The target is a DUF2185 domain-containing protein from Comamonadaceae: MTWNFLQPRNLAVITTNRVVAGENEVLHVSHDEDDGGWQFLDGAAFAEADALVVGLGRMIDSDPTLAELADLPEGFVAKRRSKSDAWVRERRV

The starting binder is an antibody Fv, made of a heavy and a light variable domain: VH: QVQLQQSGAELVKPGASVKLSCKASGYITILSAINWVRQRPEQGLEWIGWIRFSNGKTQYNEKFKGKATLTTDTSSSTAYMQLSRLTSEDSAVYFCARTGVNKVFSYWGQGTLVTVSA VL: DIVMTQSPATLSVTPGDRVSLSCRASQSVEQNLHWYQQKSHESPRLLIKYAKQLASGIPSRFSGSGSGSDFTLSINSVEPEDVGVYYCQNTYSSPPTFGAGTKLELK

This is the structural model for those sequences.
Amino acid sequence: MTWNFLQPRNLAVITTNRVVAGENEVLHVSHDEDDGGWQFLDGAAFAEADALVVGLGRMIDSDPTLAELADLPEGFVAKRRSKSDAWVRERRV
Amino acid sequence: QVQLQQSGAELVKPGASVKLSCKASGYITILSAINWVRQRPEQGLEWIGWIRFSNGKTQYNEKFKGKATLTTDTSSSTAYMQLSRLTSEDSAVYFCARTGVNKVFSYWGQGTLVTVSA
Amino acid sequence: DIVMTQSPATLSVTPGDRVSLSCRASQSVEQNLHWYQQKSHESPRLLIKYAKQLASGIPSRFSGSGSGSDFTLSINSVEPEDVGVYYCQNTYSSPPTFGAGTKLELK
Repeated sequence: MTWNFLQPRNLAVITTNRVVAGENEVLHVSHDEDDGGWQFLDGAAFAEADALVVGLGRMIDSDPTLAELADLPEGFVAKRRSKSDAWVRERRV
Repeated sequence: QVQLQQSGAELVKPGASVKLSCKASGYITILSAINWVRQRPEQGLEWIGWIRFSNGKTQYNEKFKGKATLTTDTSSSTAYMQLSRLTSEDSAVYFCARTGVNKVFSYWGQGTLVTVSA
Repeated sequence: DIVMTQSPATLSVTPGDRVSLSCRASQSVEQNLHWYQQKSHESPRLLIKYAKQLASGIPSRFSGSGSGSDFTLSINSVEPEDVGVYYCQNTYSSPPTFGAGTKLELK
């Protein structure tokens, strides 16, 4: 699988225990301005205790459909209704 | 847009304490933190510590334990640093800088000058 | 603590010069090395993250190279506004540490 991100595979990114466990799909992605970090979330509310830090590569390996967001600029979010739906991108205000 | 606004300059006497503030605007992640950095006159940059907005968790440089105390007010997205028992060696510009899960200091406040003088 | 050693301490240049600033870590930091520029009376500004990645809004004349313990910041063609102090920073381990800086000045 071709690595399309500018960031390395071991970049620390935020996700949740539900996503890592395979219970929920990644439906909300952000590329954050504060440190160039990424969040891969299911869109449901979560507490800090549910947050996990993993390598970027792990997220892409588990869901290759995330690879099309490799060009998502810092300060932007992408959302989809399901894994089979297209991403809608918008600037986070 | 991410911005950090620091409190104004302080002129204080030896033995006093001061409390500096750093107000963050823009989106804050669950792991967002404010780092504090000291720059004494004509010297480099020294990391003091960080505090996480979501839970107030801190980490301090051992050099500054007992000197600096970091707190937050989550409702106003403001971090504070109290510097205790000031001496002339504490005269410096103090910066805040924001990080998330990756420890790159992408955004810096404008700095607060603290002058300790008899 | 990881010690970051920068050289030279001061670099005097003419606009248009190609310059290189060195940063050496006392142990491997892998690619957890970042470069900042501080102009007189300003806060530091991020230039390069993770050794090689140009930060948003930074001119392409700036570039970074290296990994492990030896790193270089390069300016392809120095401009007058590049005057200032350049710091490298390790974030591999706590505490994050800065080098003493390289002052870039015009002849």

Residues are numbered sequentially along each chain, without an antibody numbering scheme. Nothing here is assayed; every structure and every effect on binding is a model's prediction.

The site combines a hydrophobic patch, formed by target L11, A12, I14 and V53, with an acidic loop at target E33, D34 and D35 and further carboxylates at target E48 and E74. At the start, CDR-H1 and CDR-H3 share the patch and the loop, CDR-H2 meets target E48, and the light chain reaches target L11 and E74. Each mutant is built on, and compared with, the parent sequence, meaning the best design so far.

## Mutant 1: heavy T29Q and R98Y

Heavy T29, in CDR-H1, rests against target Q39, while heavy R98, in CDR-H3, forms a salt bridge with target D34. In the T29Q/R98Y mutant, predicted recognition of the target is poorer. No reliable pose emerges. Tyrosine cannot supply arginine's positive charge, which is a plausible cause, but either mutation could be responsible.

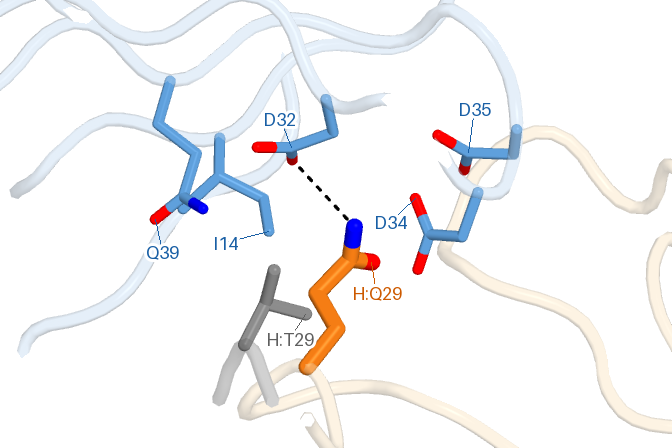
Heavy T29Q near target D34, D35 and Q39, with the old side chain gray, the new one orange and target residues blue. Throughout, dashed lines are the polar contacts of just the one model drawn; the text counts only contacts that most of the models share.

## Mutant 2: heavy I30L and S54Q

Heavy I30, in CDR-H1, lies against target I14 and E48, and heavy S54, in CDR-H2, grazes that same glutamate. Judged against the parent sequence, the pair confers greatly diminished binding in the model. The binder cannot be placed with confidence, so contacts do not explain the loss.

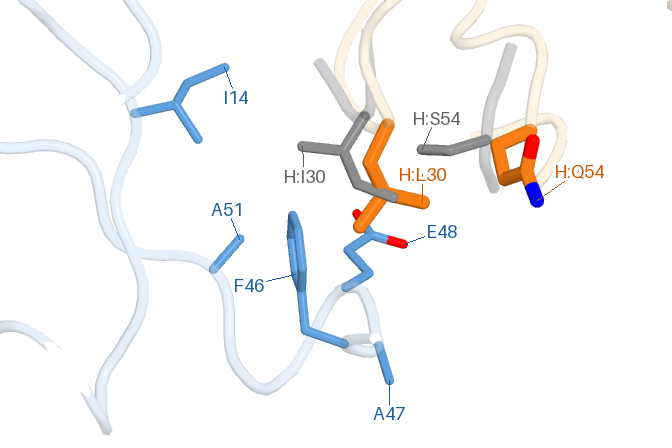
Heavy I30L and S54Q beside target I14, F46 and E48.

## Mutant 3: heavy L31F

Heavy L31, in CDR-H1, meets the hydrophobic patch at target I14. Computed against the parent sequence, L31F comes out negative for binding. Its pose is uncertain, but since phenylalanine is also hydrophobic, the trouble may be the size or shape of the ring.

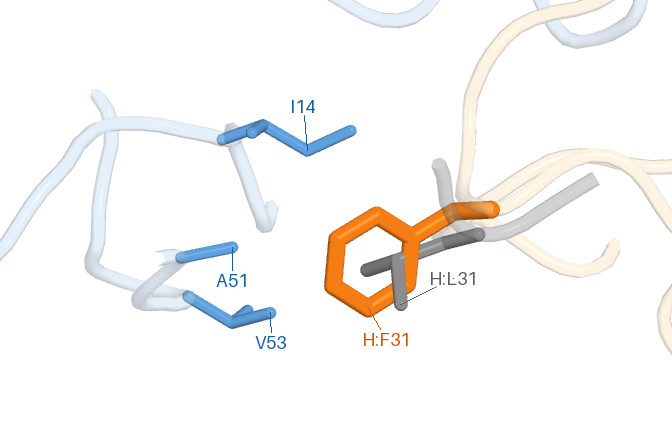
Heavy L31F with target I14, A51 and V53.

## Mutant 4: heavy T99A and S106Y

Both positions are in CDR-H3. Heavy T99 only brushes target D34, and heavy S106 hydrogen-bonds to that residue's backbone. Together, T99A and S106Y are a predicted gain for binding, and both enter the parent sequence.

Heavy Y106 lies along target E33, D34, D35, G36 and E74 and hydrogen-bonds to the last of these, while heavy A99 hardly reaches the target. Nearby, heavy T29 gains a hydrogen bond to target D35, and heavy S32 loses one to target D34. Tyrosine plausibly suits this spot because its ring covers the loop while its hydroxyl reaches a carboxylate, though this mutant does not separate the two mutations.

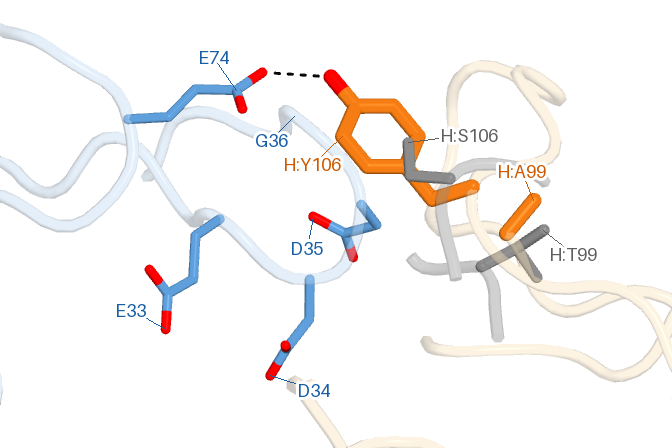
Heavy S106Y and T99A with target E33, D34, D35, G36 and E74.

## Mutant 5: heavy Y106F and light K49R

Both old residues engage target E74, heavy Y106 through a hydrogen bond and the framework residue light K49 through a salt bridge. In this mutant, modelled recognition of the target is far poorer. Heavy F106 still touches target E33 and D34 but gives up target D35, G36 and E74. Light R49 keeps the salt bridge and adds contacts with target E33 and G36. The missing hydroxyl may matter, or the larger arginine may displace the ring.

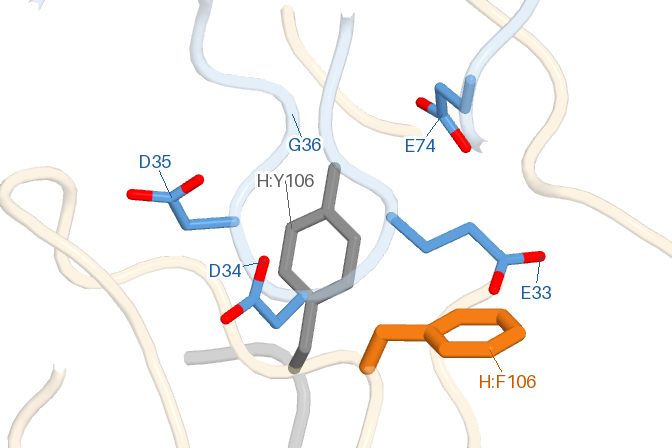
Heavy Y106F with target E33 through G36 and E74.

## Mutant 6: heavy V101I

Heavy V101, in CDR-H3, sits on target A12, I14 and V53. Relative to the parent sequence, V101I is predicted to confer diminished binding. Isoleucine keeps target A12 and V53 but trades target I14 for V13. A penalty for a single extra carbon suggests that valine already fills the available space.

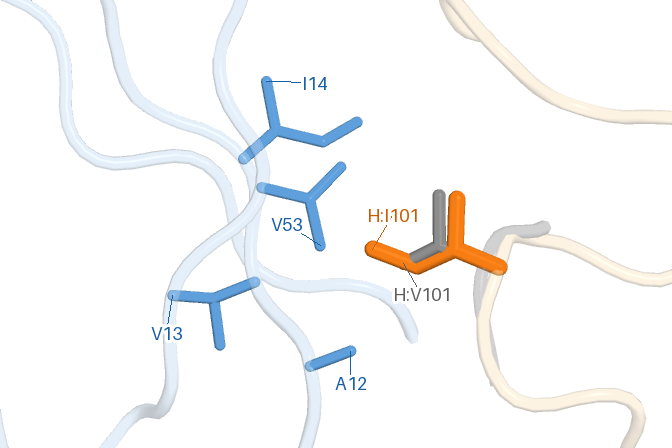
Heavy V101I among target A12, V13, I14 and V53.

## Mutant 7: heavy V101Y and N102Q

Next to heavy V101 on the hydrophobic patch, heavy N102 contacts target L11 and A12 and hydrogen-bonds to the latter's backbone. The computed outcome of enlarging both is strongly negative for binding. There is no dependable pose to inspect. Tyrosine may overfill the patch, and glutamine may carry its amide past the backbone partner.

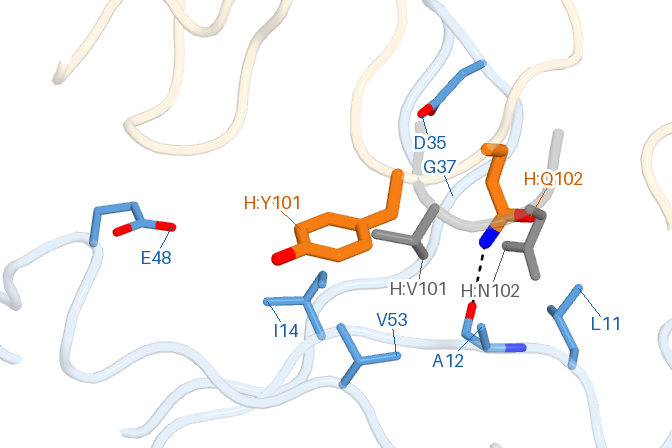
Heavy V101Y and N102Q near target L11, A12, I14 and V53.

## Mutant 8: heavy L31Y

In the current parent sequence, heavy L31 touches target I14 and E48. L31Y is a predicted loss for binding. The tyrosine reaches target I14, A51 and V53, but heavy V101 loses target I14, heavy I30 loses target F46, and heavy T29 loses its hydrogen bond to target D35. The ring seems to make room at its neighbors' expense, which would also fit the phenylalanine result.

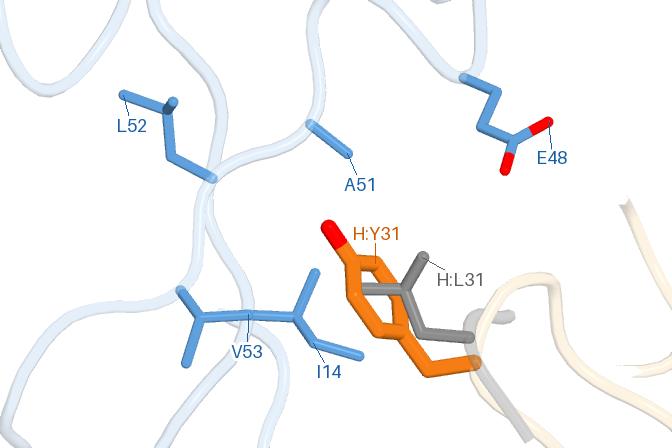
Heavy L31Y with target I14, E48, A51 and V53.

## Mutant 9: heavy Y106R

Heavy Y106 covers the acidic loop and hydrogen-bonds to target E74. In the Y106R mutant, recognition of the target is expected to be poorer. Arginine forms a salt bridge with target E74 and a backbone hydrogen bond with target D34, but the broad packing disappears. Even on an acidic surface, complementary charge apparently cannot replace a well-fitted ring.

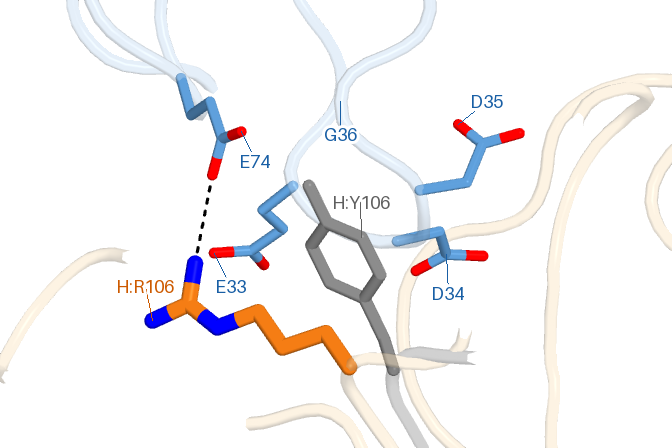
Heavy Y106R beside target D34, D35, G36 and E74.

## Mutant 10: heavy S54H and G100E

Heavy S54 now hydrogen-bonds to target E48, and heavy G100, in CDR-H3, skims target D35. Judged against the parent sequence, these mutations confer much weaker predicted binding. The model settles on no clear pose. Glutamate would bring bulk and negative charge close to the acidic loop, and histidine might forfeit serine's hydrogen bond; either could contribute.

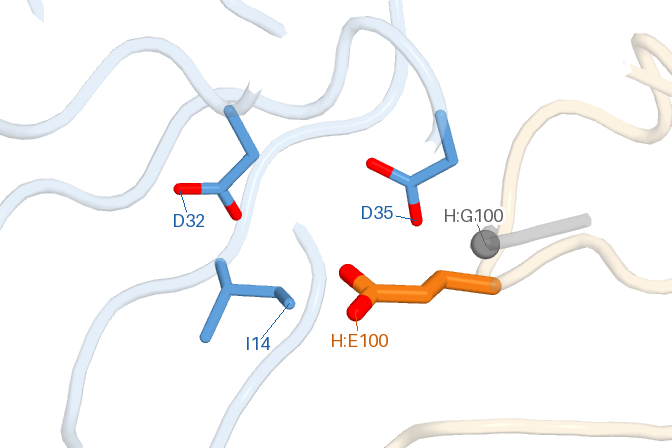
Heavy G100E near target I14, D32 and D35.

## Mutant 11: heavy L31D and light Q53R

Heavy L31 contacts target I14 and E48. Light Q53, in CDR-L2, leans on target L6 and hydrogen-bonds to its backbone. Computed against the parent sequence, the pair is sharply negative for binding, and its pose is unreliable. Aspartate looks ill-suited to a place between a hydrophobic side chain and a carboxylate, although the arginine's share in the loss is unknown.

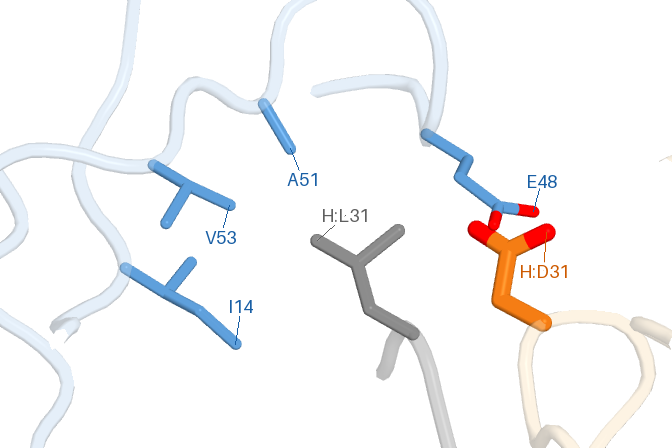
Heavy L31D, laid onto the earlier design's pose, with target I14, E48, A51 and V53.

## Mutant 12: light Q53I

Here light Q53, the partner of target L6, changes alone to a side chain that cannot hydrogen-bond. Q53I is a modelled gain for binding and is carried forward.

Isoleucine nestles against target L6 and Q7. Elsewhere, heavy R98 regains its salt bridge to target D34 and light Q31 meets target P8, while light N32 loses a hydrogen bond to target N10 and light Y50 leaves target Q7. Nonpolar packing appears to be worth more here than glutamine's hydrogen bond, though the wider adjustments may also help.

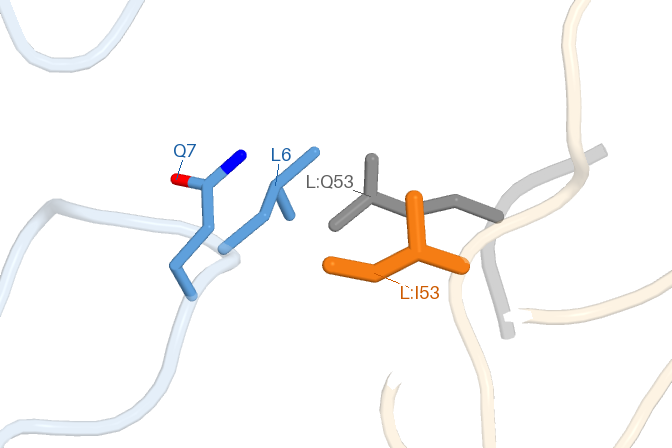
Light Q53I with target L6 and Q7.

## Mutant 13: heavy L31Y and S32A

Heavy L31 still rests on target I14 and E48, and its CDR-H1 neighbor heavy S32 has only marginal contact with target D35. In the L31Y/S32A mutant, predicted recognition is poorer. Tyrosine touches target I14 and A51, alanine makes no lasting contact, and heavy I30 loses target I14. As with L31Y alone, the ring probably disturbs the surrounding packing.

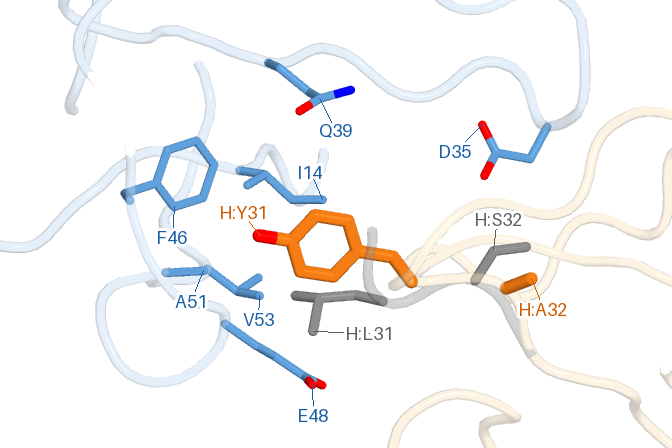
Heavy L31Y and S32A near target I14, D35, E48 and A51.

## Mutant 14: heavy S54N and V101L

Heavy S54 hydrogen-bonds to target E48, and heavy V101 sits against target A12 and V53. Compared with the parent sequence, the pair confers greatly diminished binding in the model. Asparagine loses hold of the target. Leucine spreads over target A12, V13, I14 and V53, but heavy I30 loses target I14 and heavy T29 lets go of target D34 and D35. Crowding would agree with the V101I result, and the lost serine bond may add to it.

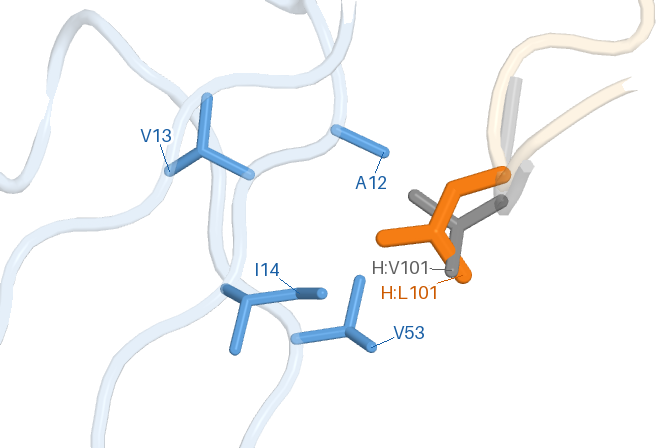
Heavy V101L among target A12, V13, I14 and V53.

## Mutant 15: heavy S54N and light N32Y

Heavy S54 holds target E48, whereas light N32, in CDR-L1, scarcely reaches target N10. The computed outcome for this pair is negative for binding. Light Y32 contacts target P8 and N10 and hydrogen-bonds to target N10 and L11, but heavy N54 merely grazes target E48. Losing the serine bond may outweigh the tyrosine's additions, or those new contacts may be less favorable than they look.

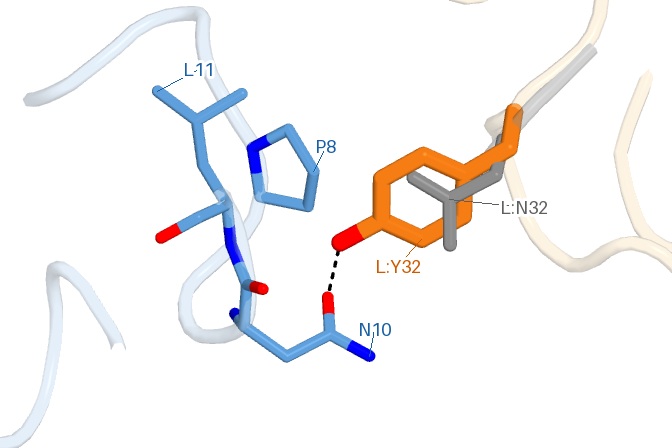
Light N32Y with target P8, N10 and L11.

## Mutant 16: heavy Y106S and light I53L

Heavy Y106 spans target D34, D35, G36 and E74, and light I53 lies on target L6 and Q7. Y106S with I53L is a predicted loss for binding. Leucine keeps isoleucine's partners, while serine only brushes target D35 and G36 and no longer reaches target E74. Removing the tyrosine is therefore the likelier cause, although it is not isolated here.

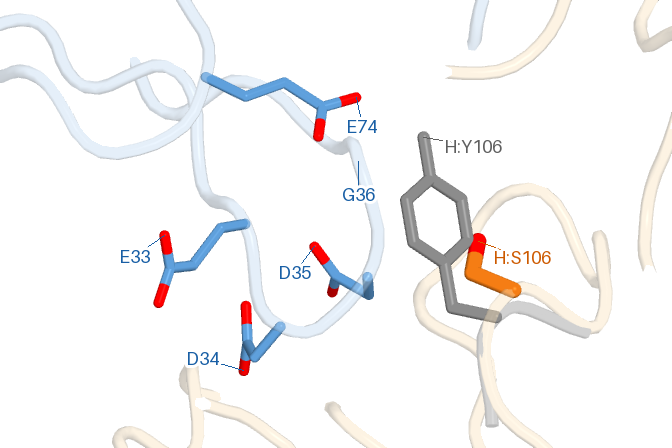
Heavy Y106S beside target D34, D35, G36 and E74.

## Mutant 17: heavy R98L and light N32V

Heavy R98 pairs its charge with target D34, and light N32 makes a glancing contact with target N10. In this mutant, computed recognition of the target is far poorer. Leucine touches target D34 without a salt bridge, valine finds no stable partner, and heavy N102 shifts its hydrogen bond from the backbone of target A12 to that of target D35. The lost charge pair is a reasonable suspect, as in mutant 1, but again a second mutation clouds the reading.

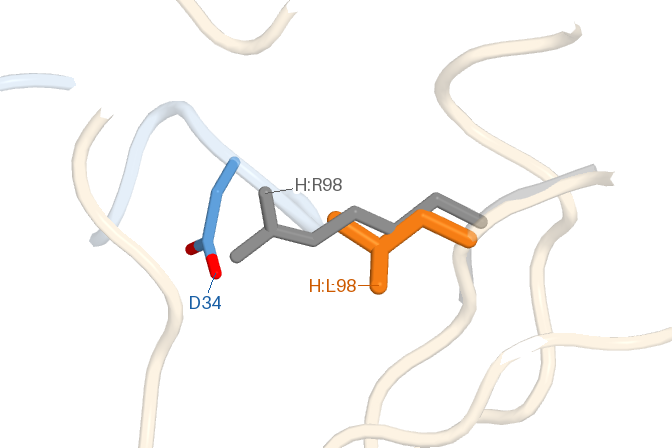
Heavy R98L with target D34.

## Mutant 18: heavy Y107I and light N32H

Heavy Y107, in CDR-H3, rests on target D34, and light N32 is just within reach of target N10. Judged against the parent sequence, the pair confers improved predicted binding, and both mutations are kept. Isoleucine preserves the contact with target D34, while histidine both packs against and hydrogen-bonds to target N10. Heavy T29 loses target D34, and light Q31 loses target P8. A firmer hold on target N10 is a plausible explanation, but neither mutation is tested alone.

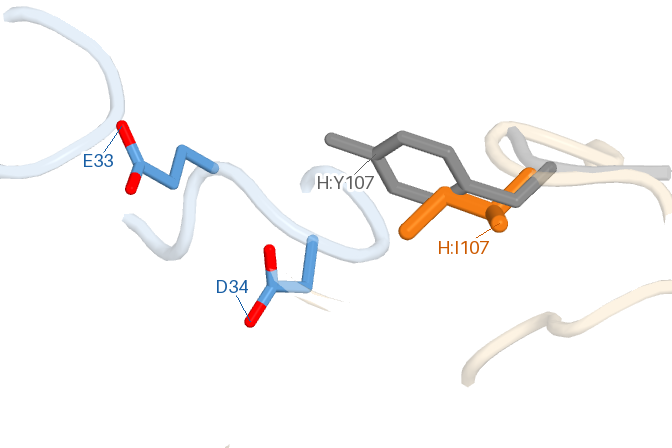
Heavy Y107I with target E33 and D34.

## The resulting design

The best design overall is: VH: QVQLQQSGAELVKPGASVKLSCKASGYITILSAINWVRQRPEQGLEWIGWIRFSNGKTQYNEKFKGKATLTTDTSSSTAYMQLSRLTSEDSAVYFCARAGVNKVFYIWGQGTLVTVSA VL: DIVMTQSPATLSVTPGDRVSLSCRASQSVEQHLHWYQQKSHESPRLLIKYAKILASGIPSRFSGSGSGSDFTLSINSVEPEDVGVYYCQNTYSSPPTFGAGTKLELK

It carries heavy T99A, S106Y and Y107I with light N32H and Q53I. Its predicted binding is far better than that of the starting binder, and its interface is modelled with confidence.

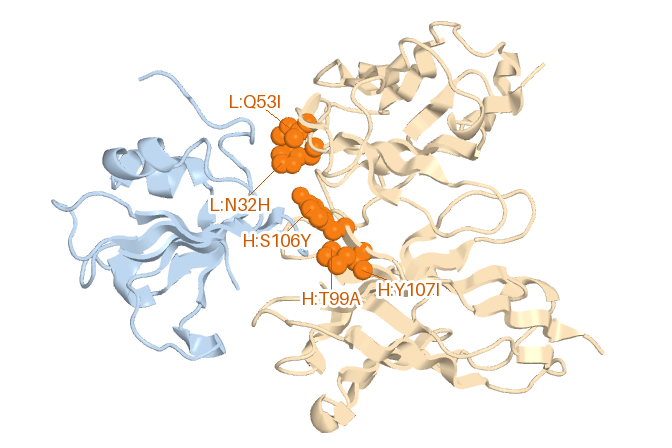
The whole final complex, with the target pale blue, the binder pale orange and side chains that differ from the start as orange spheres.

## What this target wants

Around the acidic loop, the predictions favor tyrosine at heavy 106, covering target D34 through G36 and hydrogen-bonding to target E74. They also favor keeping the salt bridges from heavy R98 to target D34 and from light K49 to target E74, although those binder residues change only in double mutants.

On nonpolar surfaces, the predictions favor aliphatic side chains of closely matched size: leucine at heavy 31 and valine at heavy 101 for the patch around target I14, and isoleucine at light 53 for target L6 and Q7. Polar contacts complete the best design, with heavy S54 and N55 bonding to target E48, heavy N102 to the backbone of target A12, and light E30 and H32 to target N10. None of these polar residues is tested singly.

The predictions argue against aromatic rings at heavy 31, anything larger than valine at heavy 101, and exchanging the heavy 106 tyrosine for a positive charge. More tentatively, they discourage replacing heavy S54 or putting acidic residues at heavy 31 or 100. Overall, they favor side chains that fit their own part of the site while leaving the packing on the hydrophobic patch undisturbed.